# Mutating a minibinder against a Sutterellaceae aldo/keto reductase

The target is an aldo/keto reductase from Sutterellaceae.

Target sequence: MDLYYQHRADPNVPAEEVAGTVKALIAEGKVRAFGLSEVSADYIRRAHAVLPITAVQNEYHLMWRRPEQTIFPTLKELGIGFVAYSPLNRGYLSGSMNADTRFSKQNDNRSTLPRFTPQALALNYPIIQLLKRFADAHGITVAQTHLAWILHKAPNIVPIPGTTKENHMTEDFRAAKVRIDPADWDTLEREAGEIQIYGDRYSGVEKAQAG

Starting minibinder: MTEREREIAIKYRFYVAPVLMKGERATAEEFAEFFGLSPEEGERVARRFDERLDEGRFPTIEEVFR

Computed backbone of the complex, before any changes:
Amino acid sequence: MDLYYQHRADPNVPAEEVAGTVKALIAEGKVRAFGLSEVSADYIRRAHAVLPITAVQNEYHLMWRRPEQTIFPTLKELGIGFVAYSPLNRGYLSGSMNADTRFSKQNDNRSTLPRFTPQALALNYPIIQLLKRFADAHGITVAQTHLAWILHKAPNIVPIPGTTKENHMTEDFRAAKVRIDPADWDTLEREAGEIQIYGDRYSGVEKAQAG
Amino acid sequence: MTEREREIAIKYRFYVAPVLMKGERATAEEFAEFFGLSPEEGERVARRFDERLDEGRFPTIEEVFR
């Protein structure tokens, strides 16, 4: 089965027209289901009214919680799944980086992103320190802690599969099985919310297109 | 909730992602094996999963395992 994901909305094409095009592809047997990526709640509602949406894909992690504002309530209301993209913020939330980490300008595109400047890495490090303390208290890794938190946020959240299928999936599954007191999750979220996050996800044009 | 029910719920979250991202269907046998179900339960779960996807809806565990 093929699920069609619109990668980014074209501001010149109404949501209804996109949904109508996908509906025709489904009728032709070329696509089985409809998904959206990085769109606003209004866009989702307009498209969903034409053709039911199975899932919406967005960046989501402790350093980018904007989907909680309008996306999560809209998806819950409409019975739509949420696919968490970049749940480790391109590796930063794995705990393997620190304030002194540098990226090759020649072969690592993170060197061009606002969140991965030397200043942003240093200013954002308190979120990693918070995650390390939480992870140590529960006997799991920083990456496992963050994945477990994402899954805790809502039942309709679906994690993106790892790169080494069986091995990575087993470790993520093990982390999700660790029993964590809801009050500990509340504390993590409160403390994370007190930490200012520096650097935008993308440069200006891509940011303007995101929901 | 029993430990079995909890394990099924956790496994479901990790199983659904590959299916959604690849657009592939799992067989009744694959459902039965992955979730520890009888052949009859595997057939029922697989059918409900496919029905939800064919309706264009997100296949929730509550709807699929009902």
């Amino acid at each position: 089965m093929d699920l069609y994901y619109q990668h980014r909305a074209d501001p010149n094409v109404p949501a209804e027209e996109v949904a109508g095009t996908v509906k025709a592809l489904i009728a032709e047997g070329k696509v089985r289901a409809f998904g959206l990526s990085e769109v606003s709640a209004d866009y989702i509602r307009r498209a969903h009214a034409v053709l039911p949406i199975t899932a919406v894909q967005n960046e989501y992690h402790l350093m980018w919680r904007r989907p909680e504002q309008t996306i999560f309530p809209t998806l819950k209301e409409l019975g739509i799944g949420f696919v968490a993209y970049s749940p480790l913020n391109r590796g930063y939330l794995s705990g393997s980086m620190n304030a002194d980490t540098r990226f090759s300008k020649q072969n690592d595109n993170r060197s061009t992103l606002p969140r991965f400047t030397p200043q942003a890495l240093a200013l954002n490090y308190p979120i990693i320190q918070l995650l390390k303390r939480f992870a140590d208290a529960h006997g799991i890794t920083v990456a496992q802690t963050h994945l477990a938190w994402i899954l805790h946020k809502a039942p309709n959240i679906v994690p993106i599969p790892g790169t080494t299928k069986e091995n990575h999936m087993t470790e993520d599954f093990r982390a999700a099985k660790v029993r964590i007191d809801p009050a500990d999750w509340d504390t993590l979220e409160r403390e994370a919310g007190e930490i200012q996050i520096y650097g935008d996800r993308y440069s200006g044009v891509e940011k303007a297109q995101a929901g | 909730m029993t430990e079995r029910e909890r394990e099924i719920a956790i496994k479901y979250r990790f199983y659904v992602a590959p299916v959604l991202m690849k657009g592939e269907r799992a067989t009744a046998e694959e459902f039965a094996e992955f979730f520890g179900l009888s052949p009859e339960e595997g057939e029922r779960v697989a059918r409900r999963f496919d029905e939800r996807l064919d309706e264009g809806r997100f296949p929730t565990i509550e709807e699929v395992f009902r």

Every structure and binding effect described here was computed, not measured.

## 1. V16A/P18V/R25T/F58M

The V16A/P18V/R25T/F58M mutant was a far poorer predicted binder than the starting design, which remained the incumbent. In the binder's first helix, V16 had rested against target V158 and P18 against target P161. Binder loop residue F58 had covered target I80, G81, N156 and V158, while R25 sat near the similarly charged target R32. The mutant could not be placed reliably. Disturbed nonpolar packing may have been responsible, but no single mutation could be blamed.

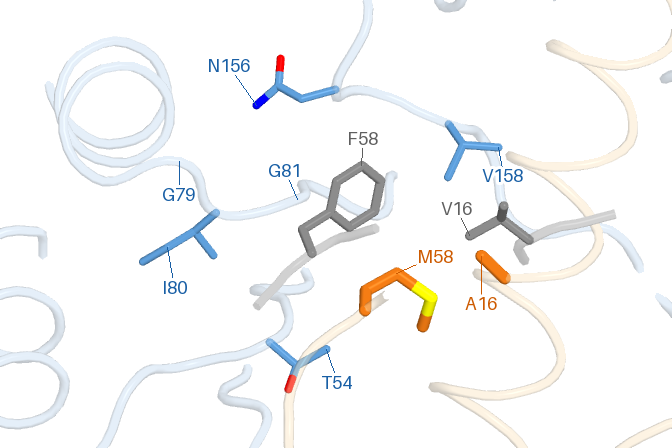
F58M and V16A near target I80, G81, N156 and V158, with old side chains in gray, new ones in orange and target residues in blue. The close-ups each come from a single predicted structure, whose polar contacts are dashed; the discussion ignores those that don't recur across predictions.

## 2. L20A

L20A greatly underperformed the incumbent in silico. Binder L20, in helix 1, had only grazed target L3, Y5, T54 and V158, yet shortening it left no dependable model of the complex. Leucine may have filled space that alanine could not, or supported the binder's own fold.

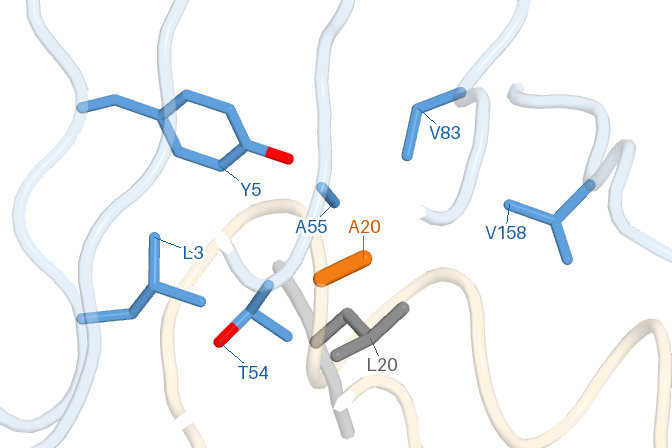
L20A with target L3, Y5, T54, V83 and V158.

## 3. L20E

L20E was also expected to be a much weaker binder than the incumbent, and its position on the target was uncertain. Glutamate restored much of the bulk that alanine lacked, but brought a charge to a position bordering nonpolar target L3 and V158. Size alone was apparently not enough.

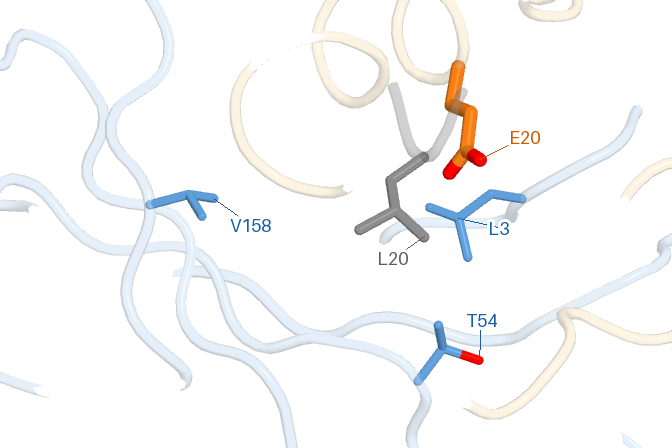
L20E beside target L3, T54 and V158.

## 4. R6Y

R6Y performed about as well as the incumbent in silico and was not kept. Binder R6, in helix 1, had hydrogen-bonded to the backbone of target K177 and lain against K177 and R179, close to the latter's positive charge. Tyrosine kept that packing, removed the like-charge pairing and bonded to the backbone of target A176 instead. Binder I10 lost touch with target K177, so gains and losses may have cancelled.

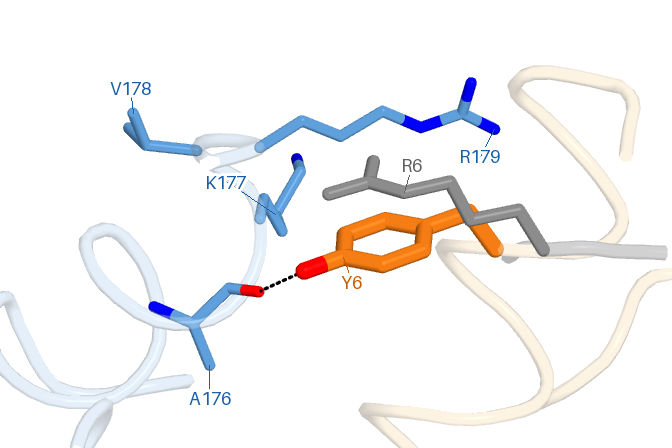
R6Y alongside target A176, K177, V178 and R179.

## 5. A17G

A17G was a better predicted binder and became the incumbent. Binder A17, in helix 1, had pressed against target V158, whereas glycine only skimmed V158, P159 and I160. Glycine usually destabilizes a helix, and no firm new contact explained the gain. Removing the methyl group may have let the helix settle more comfortably against this target strand.

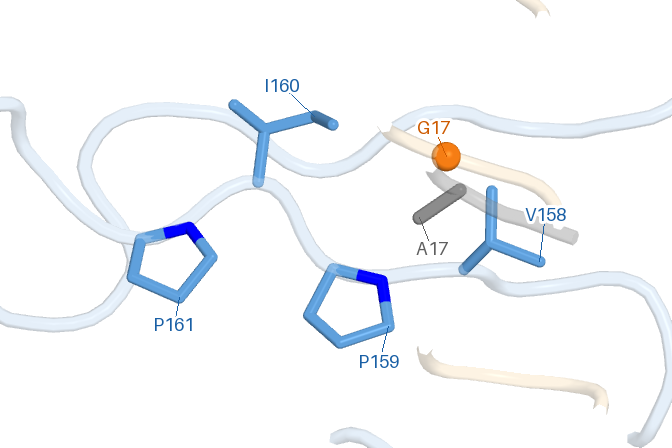
A17G facing target V158, P159, I160 and P161.

## 6. R6Y/E55R/T60N/I61F

Added to A17G, R6Y/E55R/T60N/I61F outperformed the incumbent in silico, and all four mutations were carried forward. Binder Y6 leaned on target R179 without arginine's charge repulsion or backbone hydrogen bonds. R55, in binder helix 3, brushed target P52, while loop residue N60 and helix 4 residue F61 stayed off the interface, like their predecessors.

Binder D50 gained packing against target R32, although binder E3 lost its salt bridge to target R179, and binder I10 and M21 lost contact with target K177 and Y5, respectively. R6Y alone had been neutral in the starting design, so the gain could not be assigned to it or to any other one mutation.

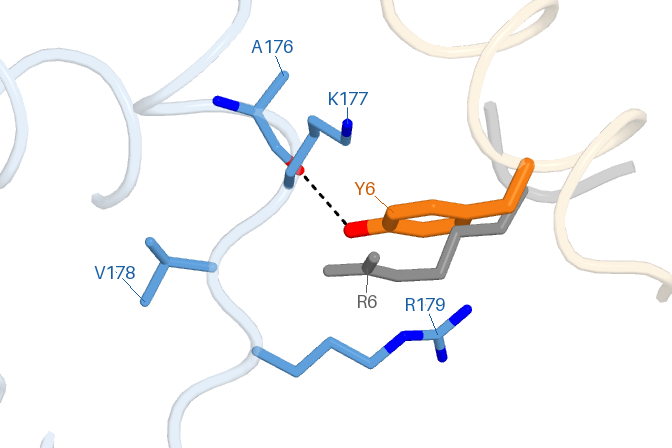
R6Y with target A176, K177, V178 and R179.

## 7. K22Y

K22Y was expected to be a weaker binder than the incumbent. At the end of binder helix 1, lysine had lightly touched target T164, whereas tyrosine lay against target I160. Binder R13 gained a hydrogen bond to the backbone of target P155, and binder F34 reached target F173, but binder D50 lost its packing with target R32. The contacts did not clearly explain the decline.

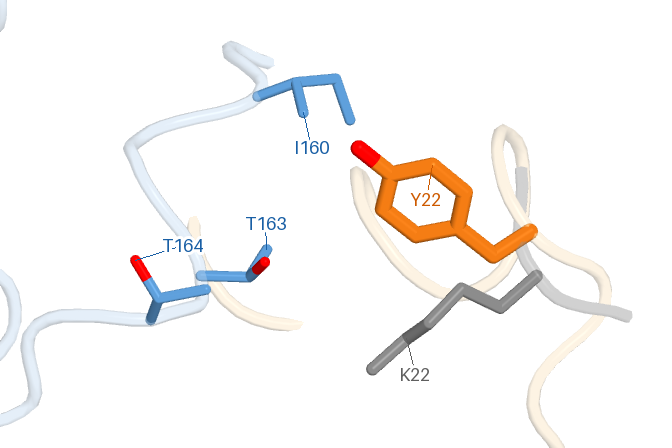
K22Y near target I160, T163 and T164.

## 8. Y6D/G23F/R57G/F58N

Y6D/G23F/R57G/F58N fell far short of the incumbent in silico and yielded no trustworthy complex. It removed the binder rings that had met target R179 (Y6) and target G81, N156 and V158 (F58). Binder loop residues G23 and R57 had only skirted target L3 and T54, respectively. Lost aromatic packing was a plausible cause, as was altered loop shape from removing one glycine and adding another.

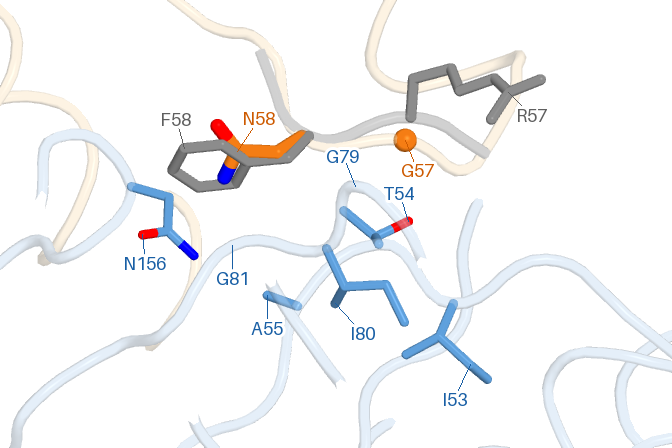
F58N and R57G near target T54, I80, G81 and N156.

## 9. E3K/K11E/R25Y/F58W

E3K/K11E/R25Y/F58W was a much poorer predicted binder than the incumbent. The binder shifted, with W58 lying against target T54, A55, G81 and V158 but no longer N156. Binder Y25 grazed target F173, K3 gave up glutamate's faint contact with target R179, and position 11 still had no steady partner. The larger ring at 58 may have displaced the binder, though this was not tested alone.

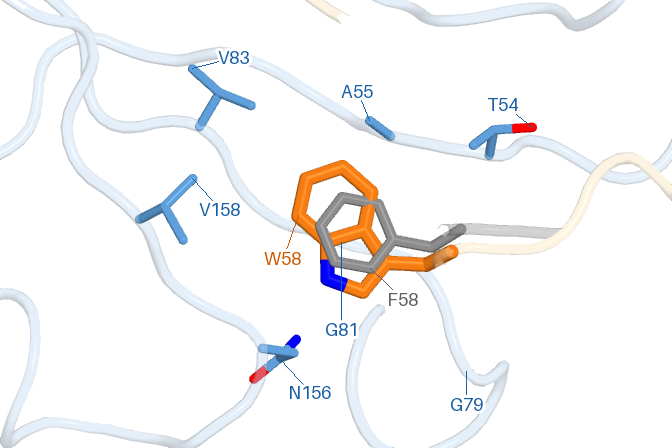
F58W among target T54, A55, G81, N156 and V158.

## 10. I10T/R13K/P18A/A26F

I10T/R13K/P18A/A26F roughly matched the incumbent in silico and was not adopted. In binder helix 1, K13 reproduced arginine's hydrogen bonds to the backbone of target L151, A154 and I157, suggesting that either long, positive side chain could serve these carbonyls. Binder T10 traded isoleucine's contact with target L151 for a hydrogen bond to the backbone of target A176. Binder A18 stayed marginal and F26 made no steady contact. Binder E3 regained its salt bridge to target R179, while binder D50 lost its own to target R32.

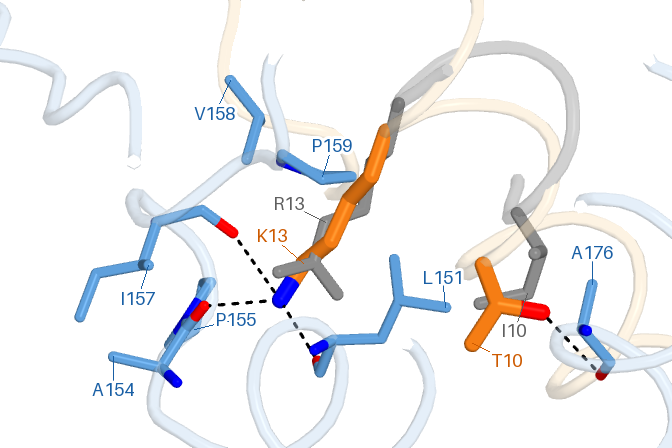
R13K and I10T with target L151, A154, P155, I157 and A176.

## 11. K11W/R13M/L20F/F58V

K11W/R13M/L20F/F58V was expected to be a far weaker binder than the incumbent, and no reliable placement emerged. Binder K11 had lacked a steady partner, but the other positions all engaged the target. Methionine could not donate R13's hydrogen bonds, phenylalanine enlarged the L20 side chain that met target Y4, and valine shrank F58. Any of these could have contributed.

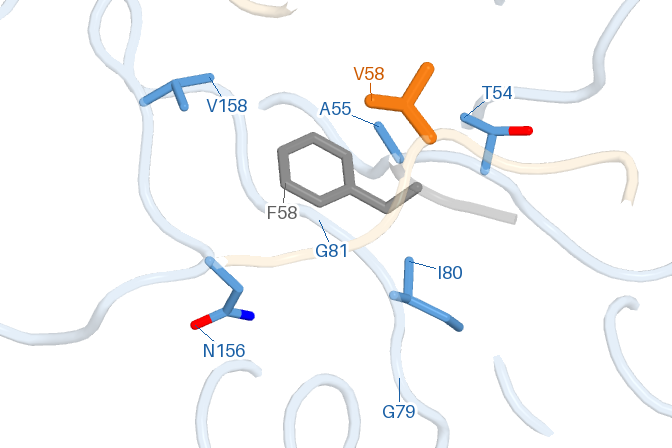
F58V, with the mutant laid onto the earlier design's pose, near target T54, I80, G81, N156 and V158.

## 12. E24D

E24D underperformed the incumbent in silico. Glutamate in this binder loop had just reached target L3, whereas the shorter aspartate brushed target D2, possibly bringing two negative charges too close. Binder L53 also lost contact with target L3. New packing of binder Y6 against target K177 and binder F14 against target A176 did not rescue the mutant.

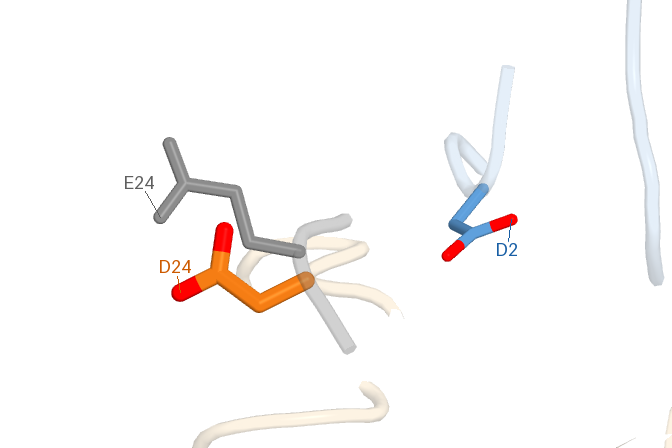
E24D next to target D2.

## 13. R13Y/L20A/L53Q/R57A

R13Y/L20A/L53Q/R57A was a far poorer predicted binder than the incumbent and sat differently on the target. Binder Y13 and A20 made no steady contact, so the backbone hydrogen bonds and the packing against target Y4 were gone. Binder Q53 and A57 merely grazed target R32, where their predecessors had met target L3 and T54. L20A had been very damaging alone in the starting design and might have sufficed here.

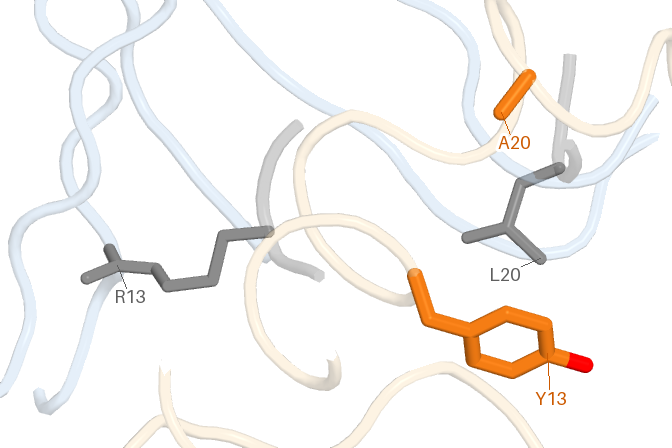
R13Y and L20A, with the old binder laid onto the new pose and no target residue close enough to be drawn.

## 14. L20N

L20N underperformed the incumbent by a wide margin in silico. Asparagine lost leucine's contact with target Y4, and the binder shifted, pulling its M21 away from target Q57 and I160 and its L53 away from target L3. Although close to leucine in size, asparagine is polar. Together with the alanine and glutamate results, this suggested that a sizeable nonpolar side chain at position 20 helped seat the binder.

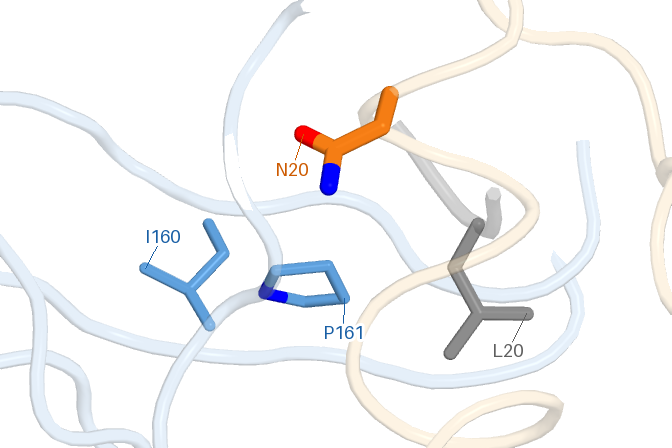
L20N, with the old binder laid onto the new pose, near target I160 and P161.

## 15. Y6F/K11Y/M21L/G23A

Y6F/K11Y/M21L/G23A was expected to be a much weaker binder than the incumbent and gave no credible binding arrangement. Binder M21, in helix 1, had nestled among target Q57, V83 and I160, where branched leucine might fit less well than flexible methionine. Binder G23, beside target L3, may have allowed a loop shape that alanine resisted. Neither effect could be separated from the loss of the hydroxyl at position 6 or the new ring at 11.

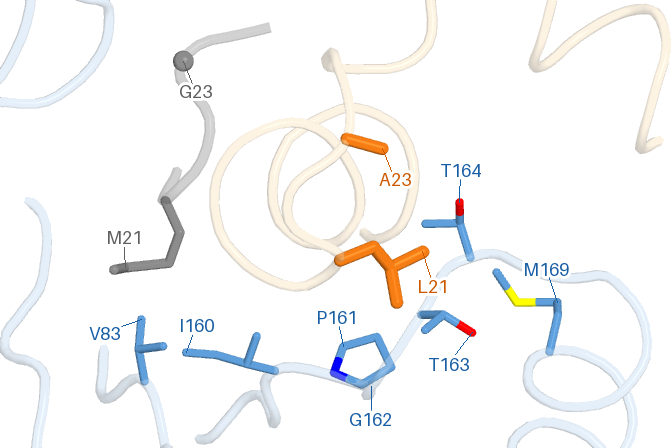
M21L and G23A, with the mutant laid onto the earlier design's pose, near target V83, I160, P161 and T164.

## 16. E3D

E3D was a comparable predicted binder to the incumbent, which stayed in place. Near the start of binder helix 1, aspartate formed a salt bridge with target R179, which glutamate had only approached. Binder M21 gained contact with target Y5, while binder L53 lost target L3. The new ion pair may have added little because water competes well for peripheral charges.

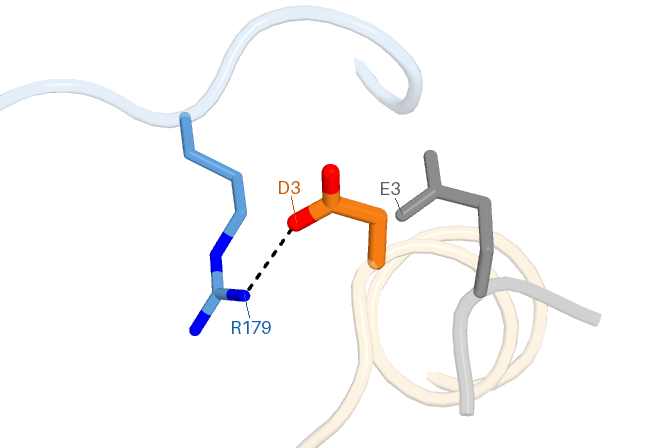
E3D and target R179.

## 17. E3K/F14Y/D54F/R57M

E3K/F14Y/D54F/R57M was a poorer predicted binder than the incumbent. In binder helix 1, Y14 kept phenylalanine's contacts with target L151 and P159, lost P161 and added L147, D172 and F173. However, binder F54, in helix 3, could not form aspartate's salt bridge to target R32. Binder K3 lost touch with target R179, and M57 stayed marginal at target T54. The lost charge pairing may have outweighed the wider packing, but the effects were not separated.

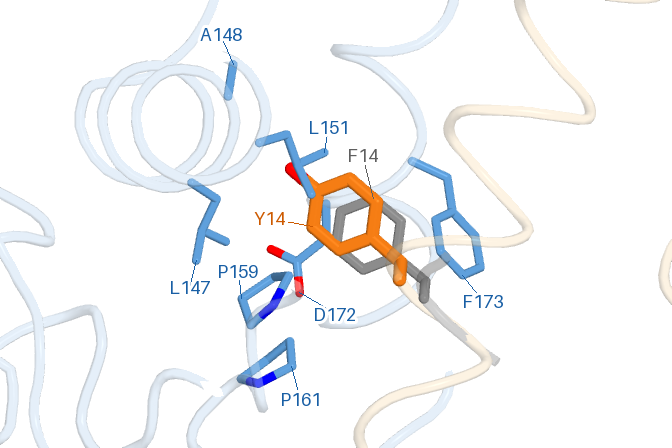
F14Y among target L147, L151, P159, P161, D172 and F173.

## 18. D54W

D54W was expected to be a far weaker binder than the incumbent. Tryptophan lay against target R32 but gave up the salt bridge, and binder D50 also lost its packing and salt bridge there. Binder E3, Y6 and F14 gained contacts with target R179, K177 and A176, respectively, without making up the difference. Losing D50's bridge had been tolerated in mutant 10, so R32 seemed to need an acidic partner, especially at binder position 54.

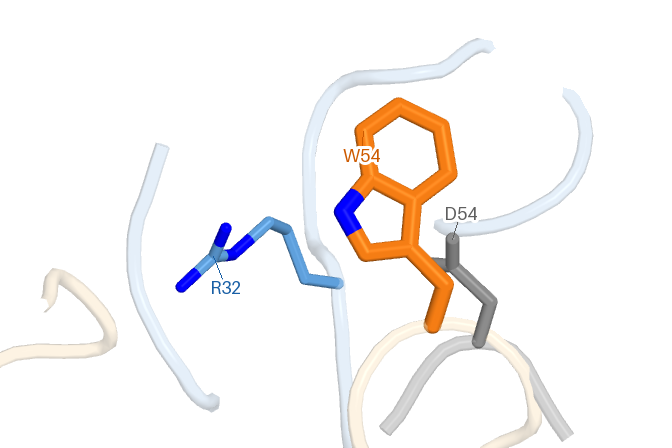
D54W against target R32.

## What the predictions favored

The best design was mutant 6, carrying R6Y/A17G/E55R/T60N/I61F. It was a far better predicted binder than the starting design, and its interface was modelled with confidence.

Final sequence: MTEREYEIAIKYRFYVGPVLMKGERATAEEFAEFFGLSPEEGERVARRFDERLDRGRFPNFEEVFR

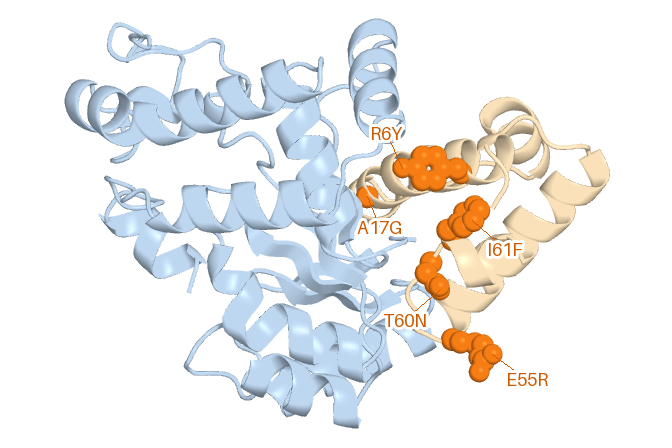
The whole final complex, with the target in pale blue, the binder in pale orange and side chains that differ from the start as orange spheres.

Binder helix 1 carried most of the interface. The predictions favored leucine at position 20, against target Y4, and glycine over alanine at 17, facing the strand around target V158. Position 13 appeared to need a long, positive hydrogen-bond donor, arginine or lysine, for the backbone of target L151, A154 and I157.

Nonpolar packing came from binder I10 at target L151 and A176, F14 at target L151, P159 and P161, and M21 at target Q57, V83 and I160. Binder loop residue F58 covered target G81, N156 and V158. Every mutant that replaced F58 or M21 fared far worse in silico, although always with other mutations present. In binder helix 3, the predictions favored aspartate at 54, supported by D50, opposite target R32. The edge near target R179 was more forgiving, accepting arginine or tyrosine at binder position 6 and either acidic residue at 3.

The predictions argued against small, polar or charged residues at binder position 20, an aromatic ring in place of D54, tyrosine at 22 and aspartate at 24. Extra contacts did not by themselves make a better predicted binder, and even a lightly touching residue could prove costly to replace.